Minibinder mutations against a Coriobacteriaceae DUF192 domain-containing protein

Target sequence: MSFKYDIPCVATTRSGAEVPLSLRAAKTFRDKAIGYMGARSIAKFCGTVYSRGRSFHTLFMRIPVDVCWIGRFDPSNQSWPVVSLDASVAPWRILFAPRGAVGGIEVAPGTFTESDRPLLIRRLD

Starting binder: DHLSKEELREEIAYLDDLIEMVEEYRRRRRAGGESASAALARAEDEALRSLARARKLFEELEEEQ

The two are predicted to dock like this:
Amino acid sequence: MSFKYDIPCVATTRSGAEVPLSLRAAKTFRDKAIGYMGARSIAKFCGTVYSRGRSFHTLFMRIPVDVCWIGRFDPSNQSWPVVSLDASVAPWRILFAPRGAVGGIEVAPGTFTESDRPLLIRRLD
Amino acid sequence: DHLSKEELREEIAYLDDLIEMVEEYRRRRRAGGESASAALARAEDEALRSLARARKLFEELEEEQ
Repeated sequence: MSFKYDIPCVATTRSGAEVPLSLRAAKTFRDKAIGYMGARSIAKFCGTVYSRGRSFHTLFMRIPVDVCWIGRFDPSNQSWPVVSLDASVAPWRILFAPRGAVGGIEVAPGTFTESDRPLLIRRLD
Repeated sequence: DHLSKEELREEIAYLDDLIEMVEEYRRRRRAGGESASAALARAEDEALRSLARARKLFEELEEEQ
């Protein structure tokens, strides 16, 4: 099954680097529950945004995933603040939102590093 | 942020769905005559324990509301 990554974004990292992203929005409770279960890969610079959620999982994953914990979307600058990064989260883990996070963005593993983590992810559309 | 009673109930329902998903997977594997590797079985057990702990925490917070 292929995903539609129709939300162009850019992440700005701690060093000021800009990383282009193509995201899909999780639209339903089922989307959040399924995530990337069973996937053999996630396309480079692609991922899924979950605007609300205090827990995430990697159950049934075949690959690791980068998880950017995000705050509330800021419509004045069209962006999510990034609270923290869990890089390359292994399969079969349960994750809980740190203080300040209300959702998360899952992206292909190796998209970010903890030493130069994303601080902000802006929608370009 | 502080979760409302309704938001806590939603989180509990989500955790219950994840627990059932793992349990259903295990039931289907057993019914098919298959066994998990030791490593996979441990990962499944650990995930179920984490889900149970989270569920209990959210349930306690919800009762405090």

All structures and effects here were computed by comparing predicted complexes, and none was measured.

1. L51F enlarged binder Leu51, which lay in helix 2 against target Ile94. The starting design was predicted to be a far better binder than this mutant, and it remained the working design. The mutant could not be placed reliably on the target. A rigid aromatic ring may not have fitted the space that leucine occupied.

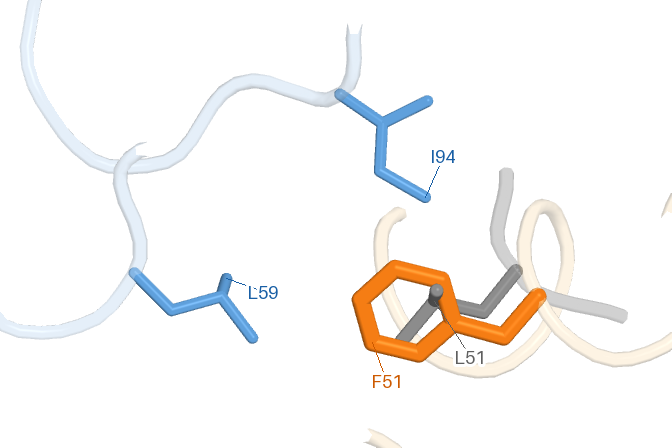
L51F near target Leu59 and Ile94, with the old side chain gray, the new one orange and target residues blue. Only one of the repeated predictions is pictured each time, with dashes for its possible hydrogen bonds; the text counts only contacts that most of the models share.

2. H2L changed the binder's N-terminal loop, where His2 had no lasting target contact, and A43L changed helix 2, where Ala43 rested on target Trp92. The predicted grip neither tightened nor loosened appreciably, so neither mutation was kept. Leu2 stayed free, Leu43 still met Trp92, and binder Leu18 reached target Ala33. The added hydrophobic bulk apparently found little new surface to cover.

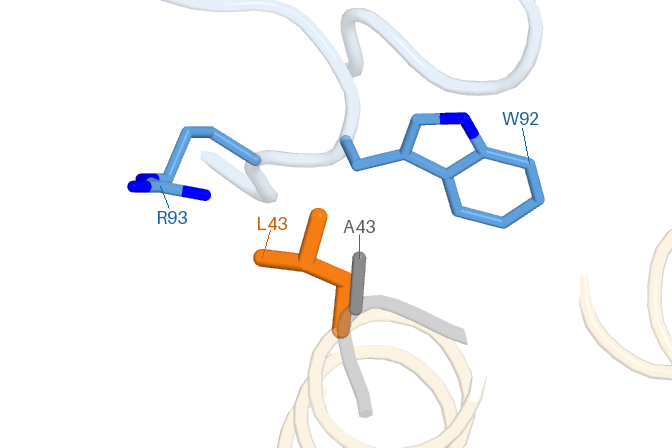
A43L beside target Trp92 and Arg93.

3. D17M and Y25E in helix 1 were combined with A43L. Binder Asp17, Tyr25 and Ala43 had touched target Phe29, Phe60 and Trp92, respectively. The modeled complex suggested tighter binding, and this mutant became the working design. Met17 covered target Phe29 and Ala33, Glu25 lay against Phe60 and Trp92, and Leu43 moved to Arg93 and Ile94. Binder Glu7 gained a salt bridge to target Arg72, while binder Met21 left target Met37. Methionine plausibly suited the nonpolar patch better than a charged aspartate, but no single mutation could be credited.

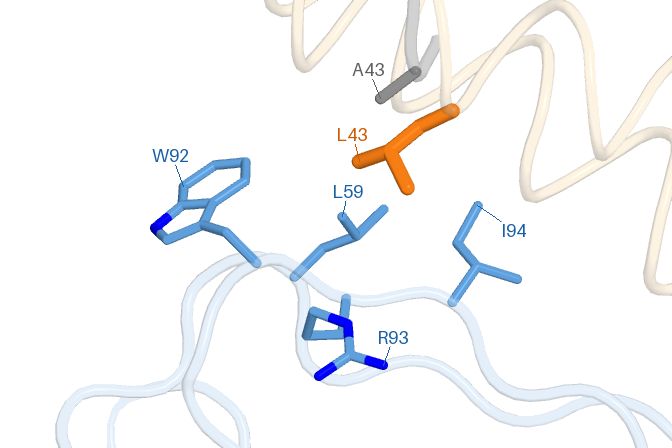
A43L with target Leu59, Trp92, Arg93 and Ile94, the old binder laid onto the new pose.

4. E10D shortened binder Glu10, which formed a salt bridge from helix 1 to target Arg52. It likely made a looser binder and was dropped. Asp10 kept the bridge, so the contacts did not explain the loss. Aspartate has less reach and favors helices less than glutamate, and either could have mattered.

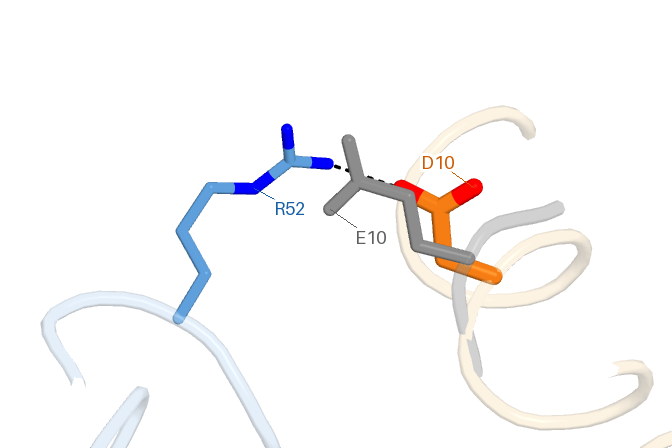
E10D beside target Arg52.

5. E10F, E11K and E46D altered three binder glutamates. Glu10 paired with target Arg52, Glu11 hydrogen-bonded to the Arg54 backbone and to Ser55, and Glu46 in helix 2 leaned on Phe96. The takeaway was that predicted binding deteriorated sharply, and the mutant was discarded. No dependable complex emerged. Removing two acids and adding a lysine beside the target's arginines probably hurt, though the individual effects were not separated.

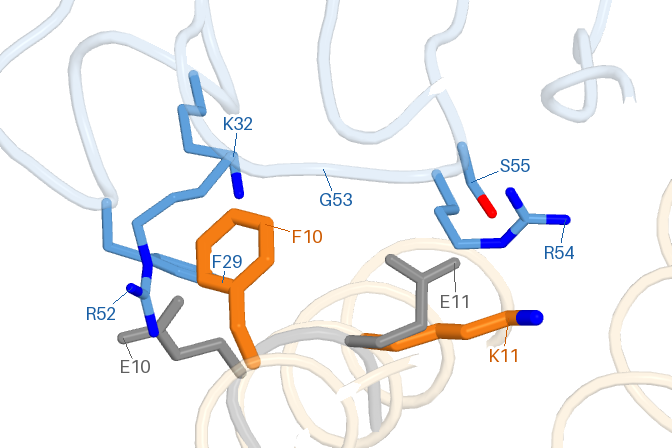
E10F and E11K laid onto the earlier pose, near target Phe29, Lys32, Arg52, Gly53, Arg54 and Ser55.

6. E23R reversed the charge of binder Glu23, a helix 1 residue with no persistent target contact. The mutant was predicted to outperform the working design and replaced it. Arg23 also stayed clear of the target, and the only new contact was far away, between binder Asp1 and target Gly100. The contacts offered no clear explanation, although an arginine might have steadied this acid-rich helix.

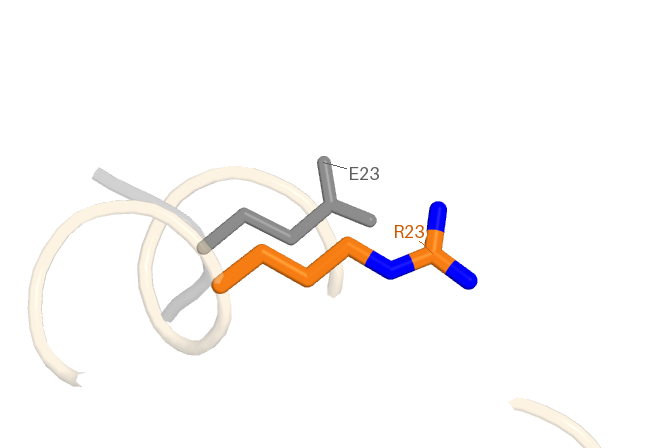
E23R, with no target residue close enough to be drawn.

7. L3E, Y14E and S50E put acids at three binder positions. Leu3 had touched target Arg54, and Ser50 had touched Phe96. Tyr14, in helix 1, sat among target Phe29, Lys32, Ser55 and Phe56 and hydrogen-bonded to the His57 backbone. The predicted grip loosened greatly, and none of the mutations was kept. The model found no convincing placement. Stripping out the tyrosine ring and setting charges against aromatic surfaces were both plausible causes.

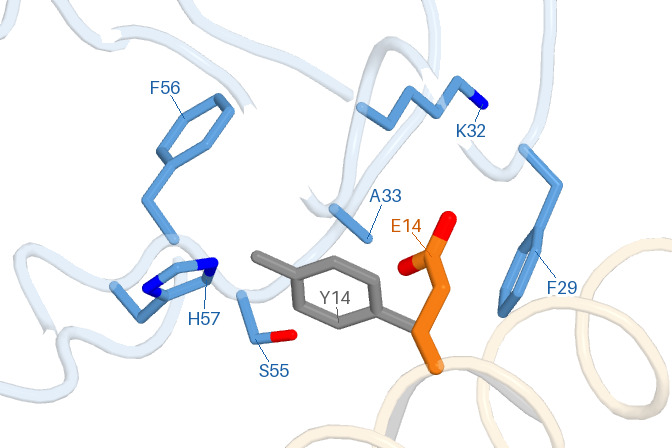
Y14E among target Phe29, Lys32, Ala33, Ser55, Phe56 and His57.

8. Y14L changed only that binder tyrosine, with its broad contacts and its hydrogen bond to target His57. The modeled complex suggested looser binding, so Tyr14 stayed. Leu14 touched target Phe29, Ala33 and Ser55 but lost Lys32, Phe56 and the hydrogen bond. Binder Glu10 switched from target Arg52 to Lys32, and binder Glu7 lost its bridge to Arg72. Hydrophobicity alone seemed unable to replace a long ring with a polar tip.

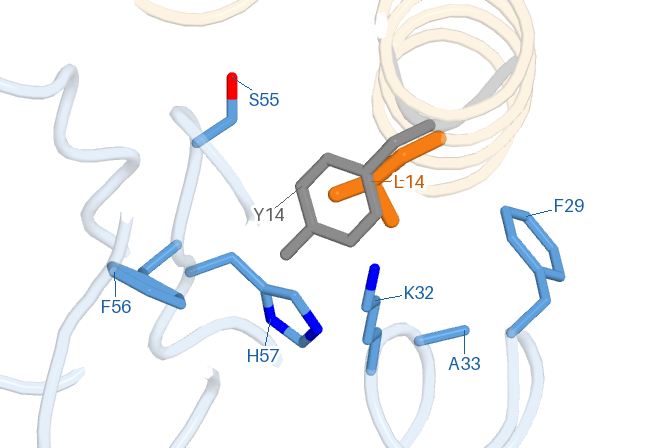
Y14L among target Phe29, Lys32, Ala33, Ser55, Phe56 and His57.

9. S50L enlarged binder Ser50, which faced target Phe96 from helix 2. It likely made a much looser binder and was not adopted. Leu50 still touched Phe96, and binder Met21 regained target Met37, so no lost contact accounted for the drop. Leucine often suits an aromatic neighbor, but this gap may have had room only for a small side chain.

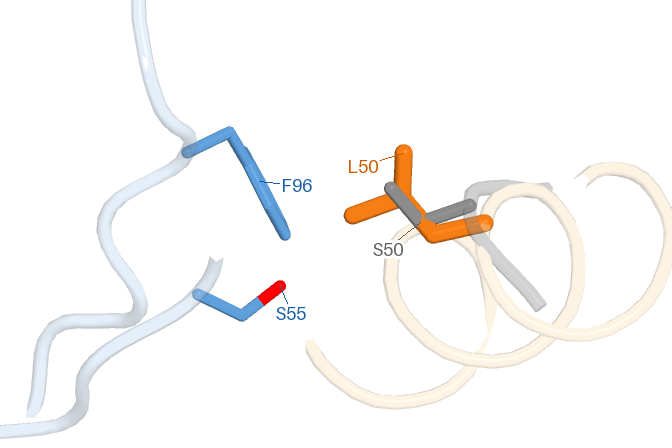
S50L near target Ser55 and Phe96.

10. E11Q and M17I both changed helix 1. Binder Glu11 hydrogen-bonded to the backbone of target Arg54 and Ser55 and to the Ser55 side chain, while binder Met17 covered Phe29 and Ala33. Predicted binding deteriorated steeply, and both mutations were rejected. Gln11 kept only the bond to the Ser55 side chain, Ile17 touched only Phe29, and binder Glu7 lost its bridge to target Arg72. A neutral amide accepts backbone hydrogen bonds less strongly than a carboxylate, and isoleucine is shorter than methionine, so either mutation could have been responsible.

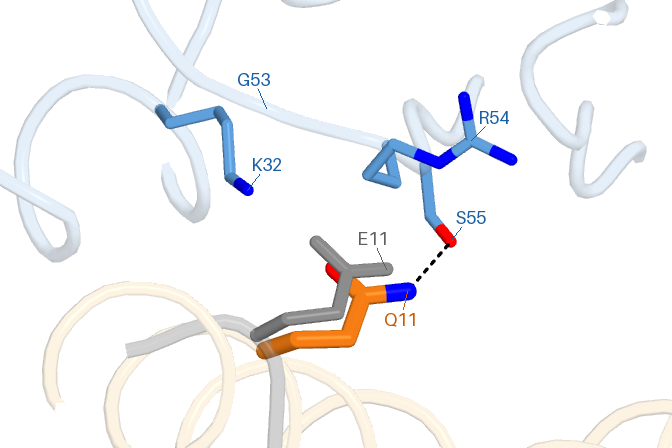
E11Q near target Lys32, Gly53, Arg54 and Ser55.

11. E11Y replaced the same hydrogen-bonding binder glutamate, and E25Y restored the starting residue where binder Glu25 touched target Trp92. The working design was predicted to bind far better and was retained. The mutant had no trustworthy binding position. Since the starting design had accommodated Tyr25, suspicion fell mainly on Tyr11, a bulky ring in place of a carboxylate that had engaged the target backbone.

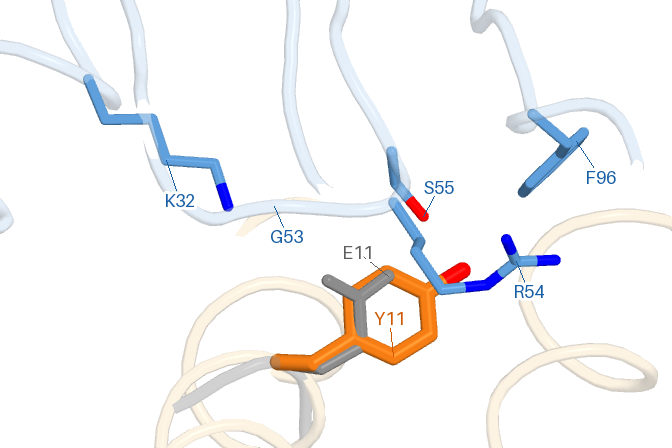
E11Y laid onto the earlier pose, near target Lys32, Gly53, Arg54, Ser55 and Phe96.

12. D1S changed the binder's first residue, and V22I and E25R changed helix 1. Asp1 had touched target Gly100, Val22 had grazed Leu59 and Ile94, and Glu25 had rested on Trp92. The predicted grip weakened drastically, so the mutant was set aside. Its position on the target was left uncertain. Crowding by Ile22, or repulsion between Arg25 and the binder's neighboring arginines, might have contributed, but neither was tested alone.

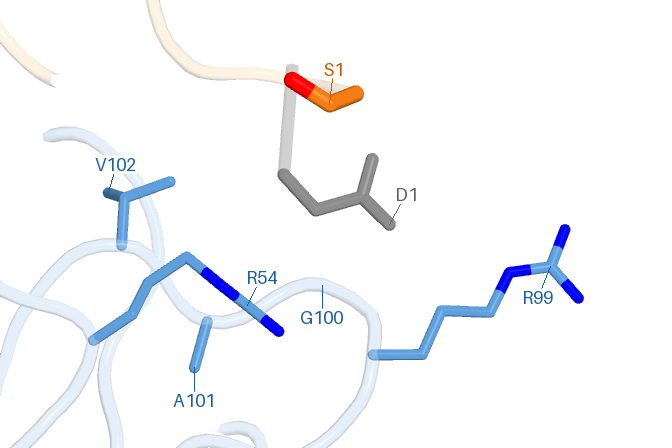
D1S laid onto the earlier pose, near target Arg54, Arg99, Gly100, Ala101 and Val102.

13. D1T and H2L changed the N-terminal loop, where binder Asp1 touched target Gly100 and the backbone of binder His2 hydrogen-bonded to target Arg72. The modeled complex suggested tighter binding, and the mutant became the working design. Thr1 made no lasting contact, and Leu2 kept the backbone bond, which does not require a particular side chain. The contacts did not account for the gain. H2L had also appeared in the neutral mutant 2, but in a different background, so the credit could not be divided.

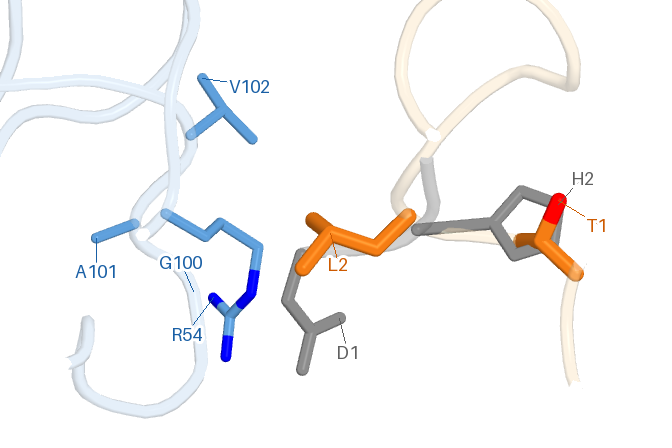
D1T and H2L near target Arg54, Gly100, Ala101 and Val102, the old binder laid onto the new pose.

14. A13F enlarged binder Ala13, which brushed target Phe29 from helix 1, and F58Y added a hydroxyl to binder Phe58, which had no stable target contact in helix 2. The pair likely made the binder neither tighter nor looser and was not carried forward. Phe13 settled against Phe29, while Tyr58 stayed off the target. The new aromatic contact may have been too exposed to add much.

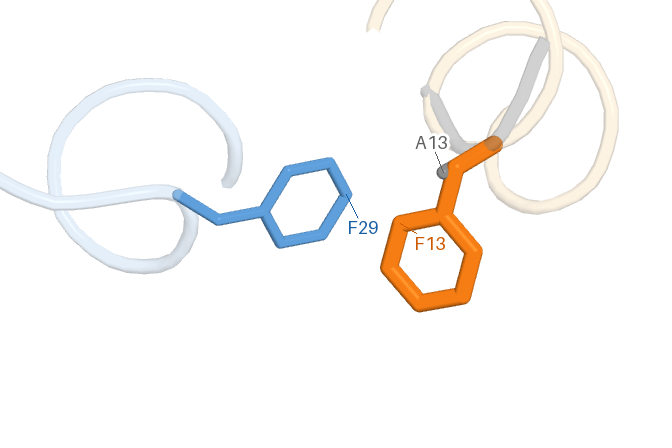
A13F beside target Phe29.

15. A39L and S50L added leucines to helix 2, where binder Ala39 made no regular contact and binder Ser50 met target Phe96. Predicted binding deteriorated, and the working design stood. Leu39 reached target Trp92 and Leu50 touched Phe96, but binder Glu46 lost its contact with Phe96, consistent with crowding at position 50. The drop was smaller than in mutant 9, although the changed background made it unsafe to credit Leu39.

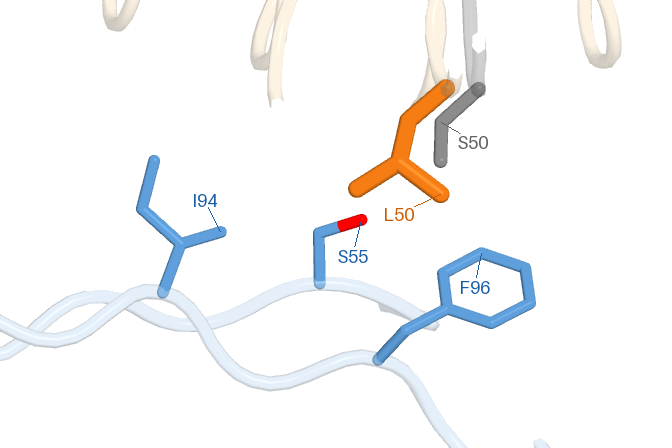
S50L near target Ser55, Ile94 and Phe96.

16. E10D and S50L were combined, altering the binder residues that met target Arg52 and Phe96, respectively. The working design was predicted to be much the better binder and stayed in place. Asp10 lost the salt bridge and only skimmed target Phe29, while Leu50 remained on Phe96. Binder Glu11 gained a bridge to target Lys32, and binder Tyr14 exchanged Phe56 for Ala33. Both mutations had been unfavorable alone, and together they seemed to shift helix 1.

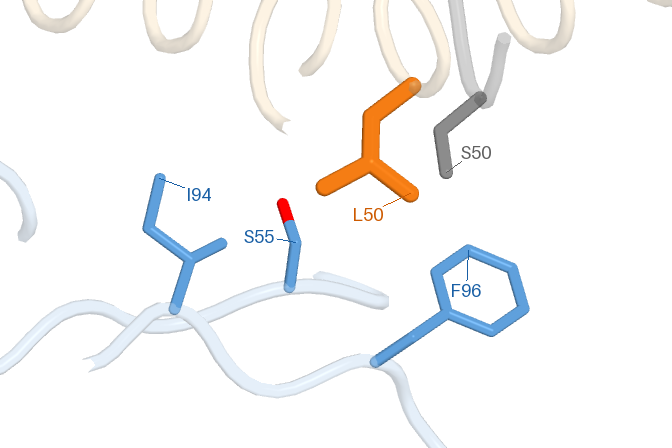
S50L with target Ser55, Ile94 and Phe96.

17. A31E added a charge at the end of helix 1, where binder Ala31 had no consistent target contact. The predicted grip was essentially unchanged, and the mutation was not kept. Glu31 made no contact either, and probably faced solvent, where a charge is easily tolerated.

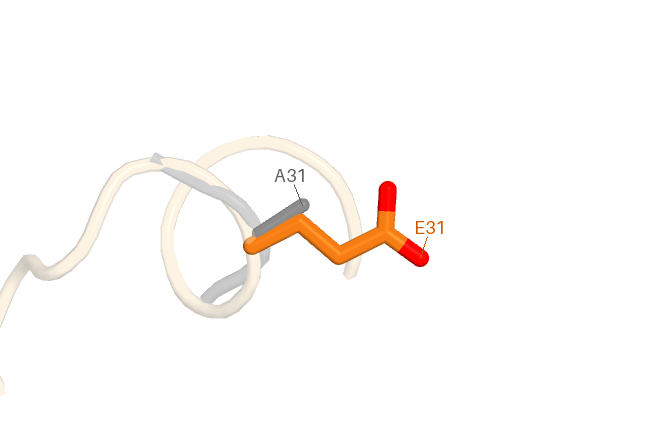
A31E, with no target residue near enough to be shown.

18. E10D, A13F and L48E were made together. Binder Glu10 paired with target Arg52, Ala13 lightly touched target Phe29, and Leu48 in helix 2 lay away from the target. The modeled complex suggested looser binding, and the mutant was dropped. Asp10 kept the salt bridge, Phe13 lay against Phe29, and Glu48 made no contact. The loss resembled that from E10D alone, though an effect of L48E on the binder's own fold could not be excluded.

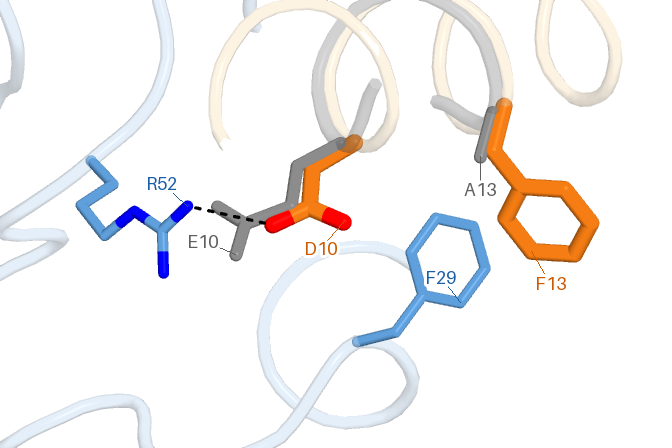
E10D and A13F near target Phe29 and Arg52.

Mutant 13 was the best design overall, carrying D1T, H2L, D17M, E23R, Y25E and A43L. It was predicted to bind far better than the starting design, and its interface was modeled with confidence.

Final binder: TLLSKEELREEIAYLDMLIEMVREERRRRRAGGESASAALARLEDEALRSLARARKLFEELEEEQ

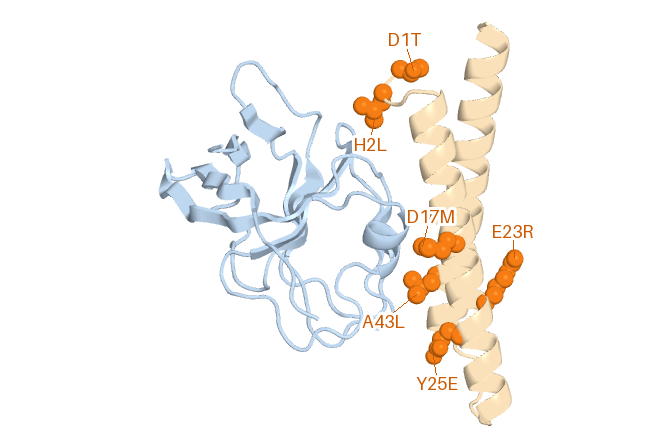
The final complex, with the target pale blue, the binder pale orange and side chains that differ from the start as orange spheres.

For this target, the predictions favored acids on helix 1 facing the basic loops. Binder Glu7 paired with target Arg72, Glu10 with Arg52, and Glu11 hydrogen-bonded to Arg54 and Ser55. Glutamate was preferred to aspartate at position 10. Every mutant that replaced Glu11 fared far worse, although each also carried other mutations.

Beside these acids, the predictions favored tyrosine at binder position 14, spanning target Phe29, Lys32, Ser55 and Phe56. Nonpolar side chains covered much of the remaining site: binder Met17 on target Phe29 and Ala33, Leu18 on His57 and Ile94, Met21 on Leu59 and Phe60, Leu40 on Trp92, and Leu43 on Ile94. Of these, Met17 and Leu43 arrived together with Glu25, so their separate worth was unresolved.

Opposite target Phe96, the predictions favored keeping a small residue, serine, at binder position 50. They disfavored leucine there, phenylalanine at position 51, and the loss of the tyrosine or the interface glutamates of the early part of helix 1. Added contacts did not reliably improve predicted binding, while Arg23 helped without touching the target.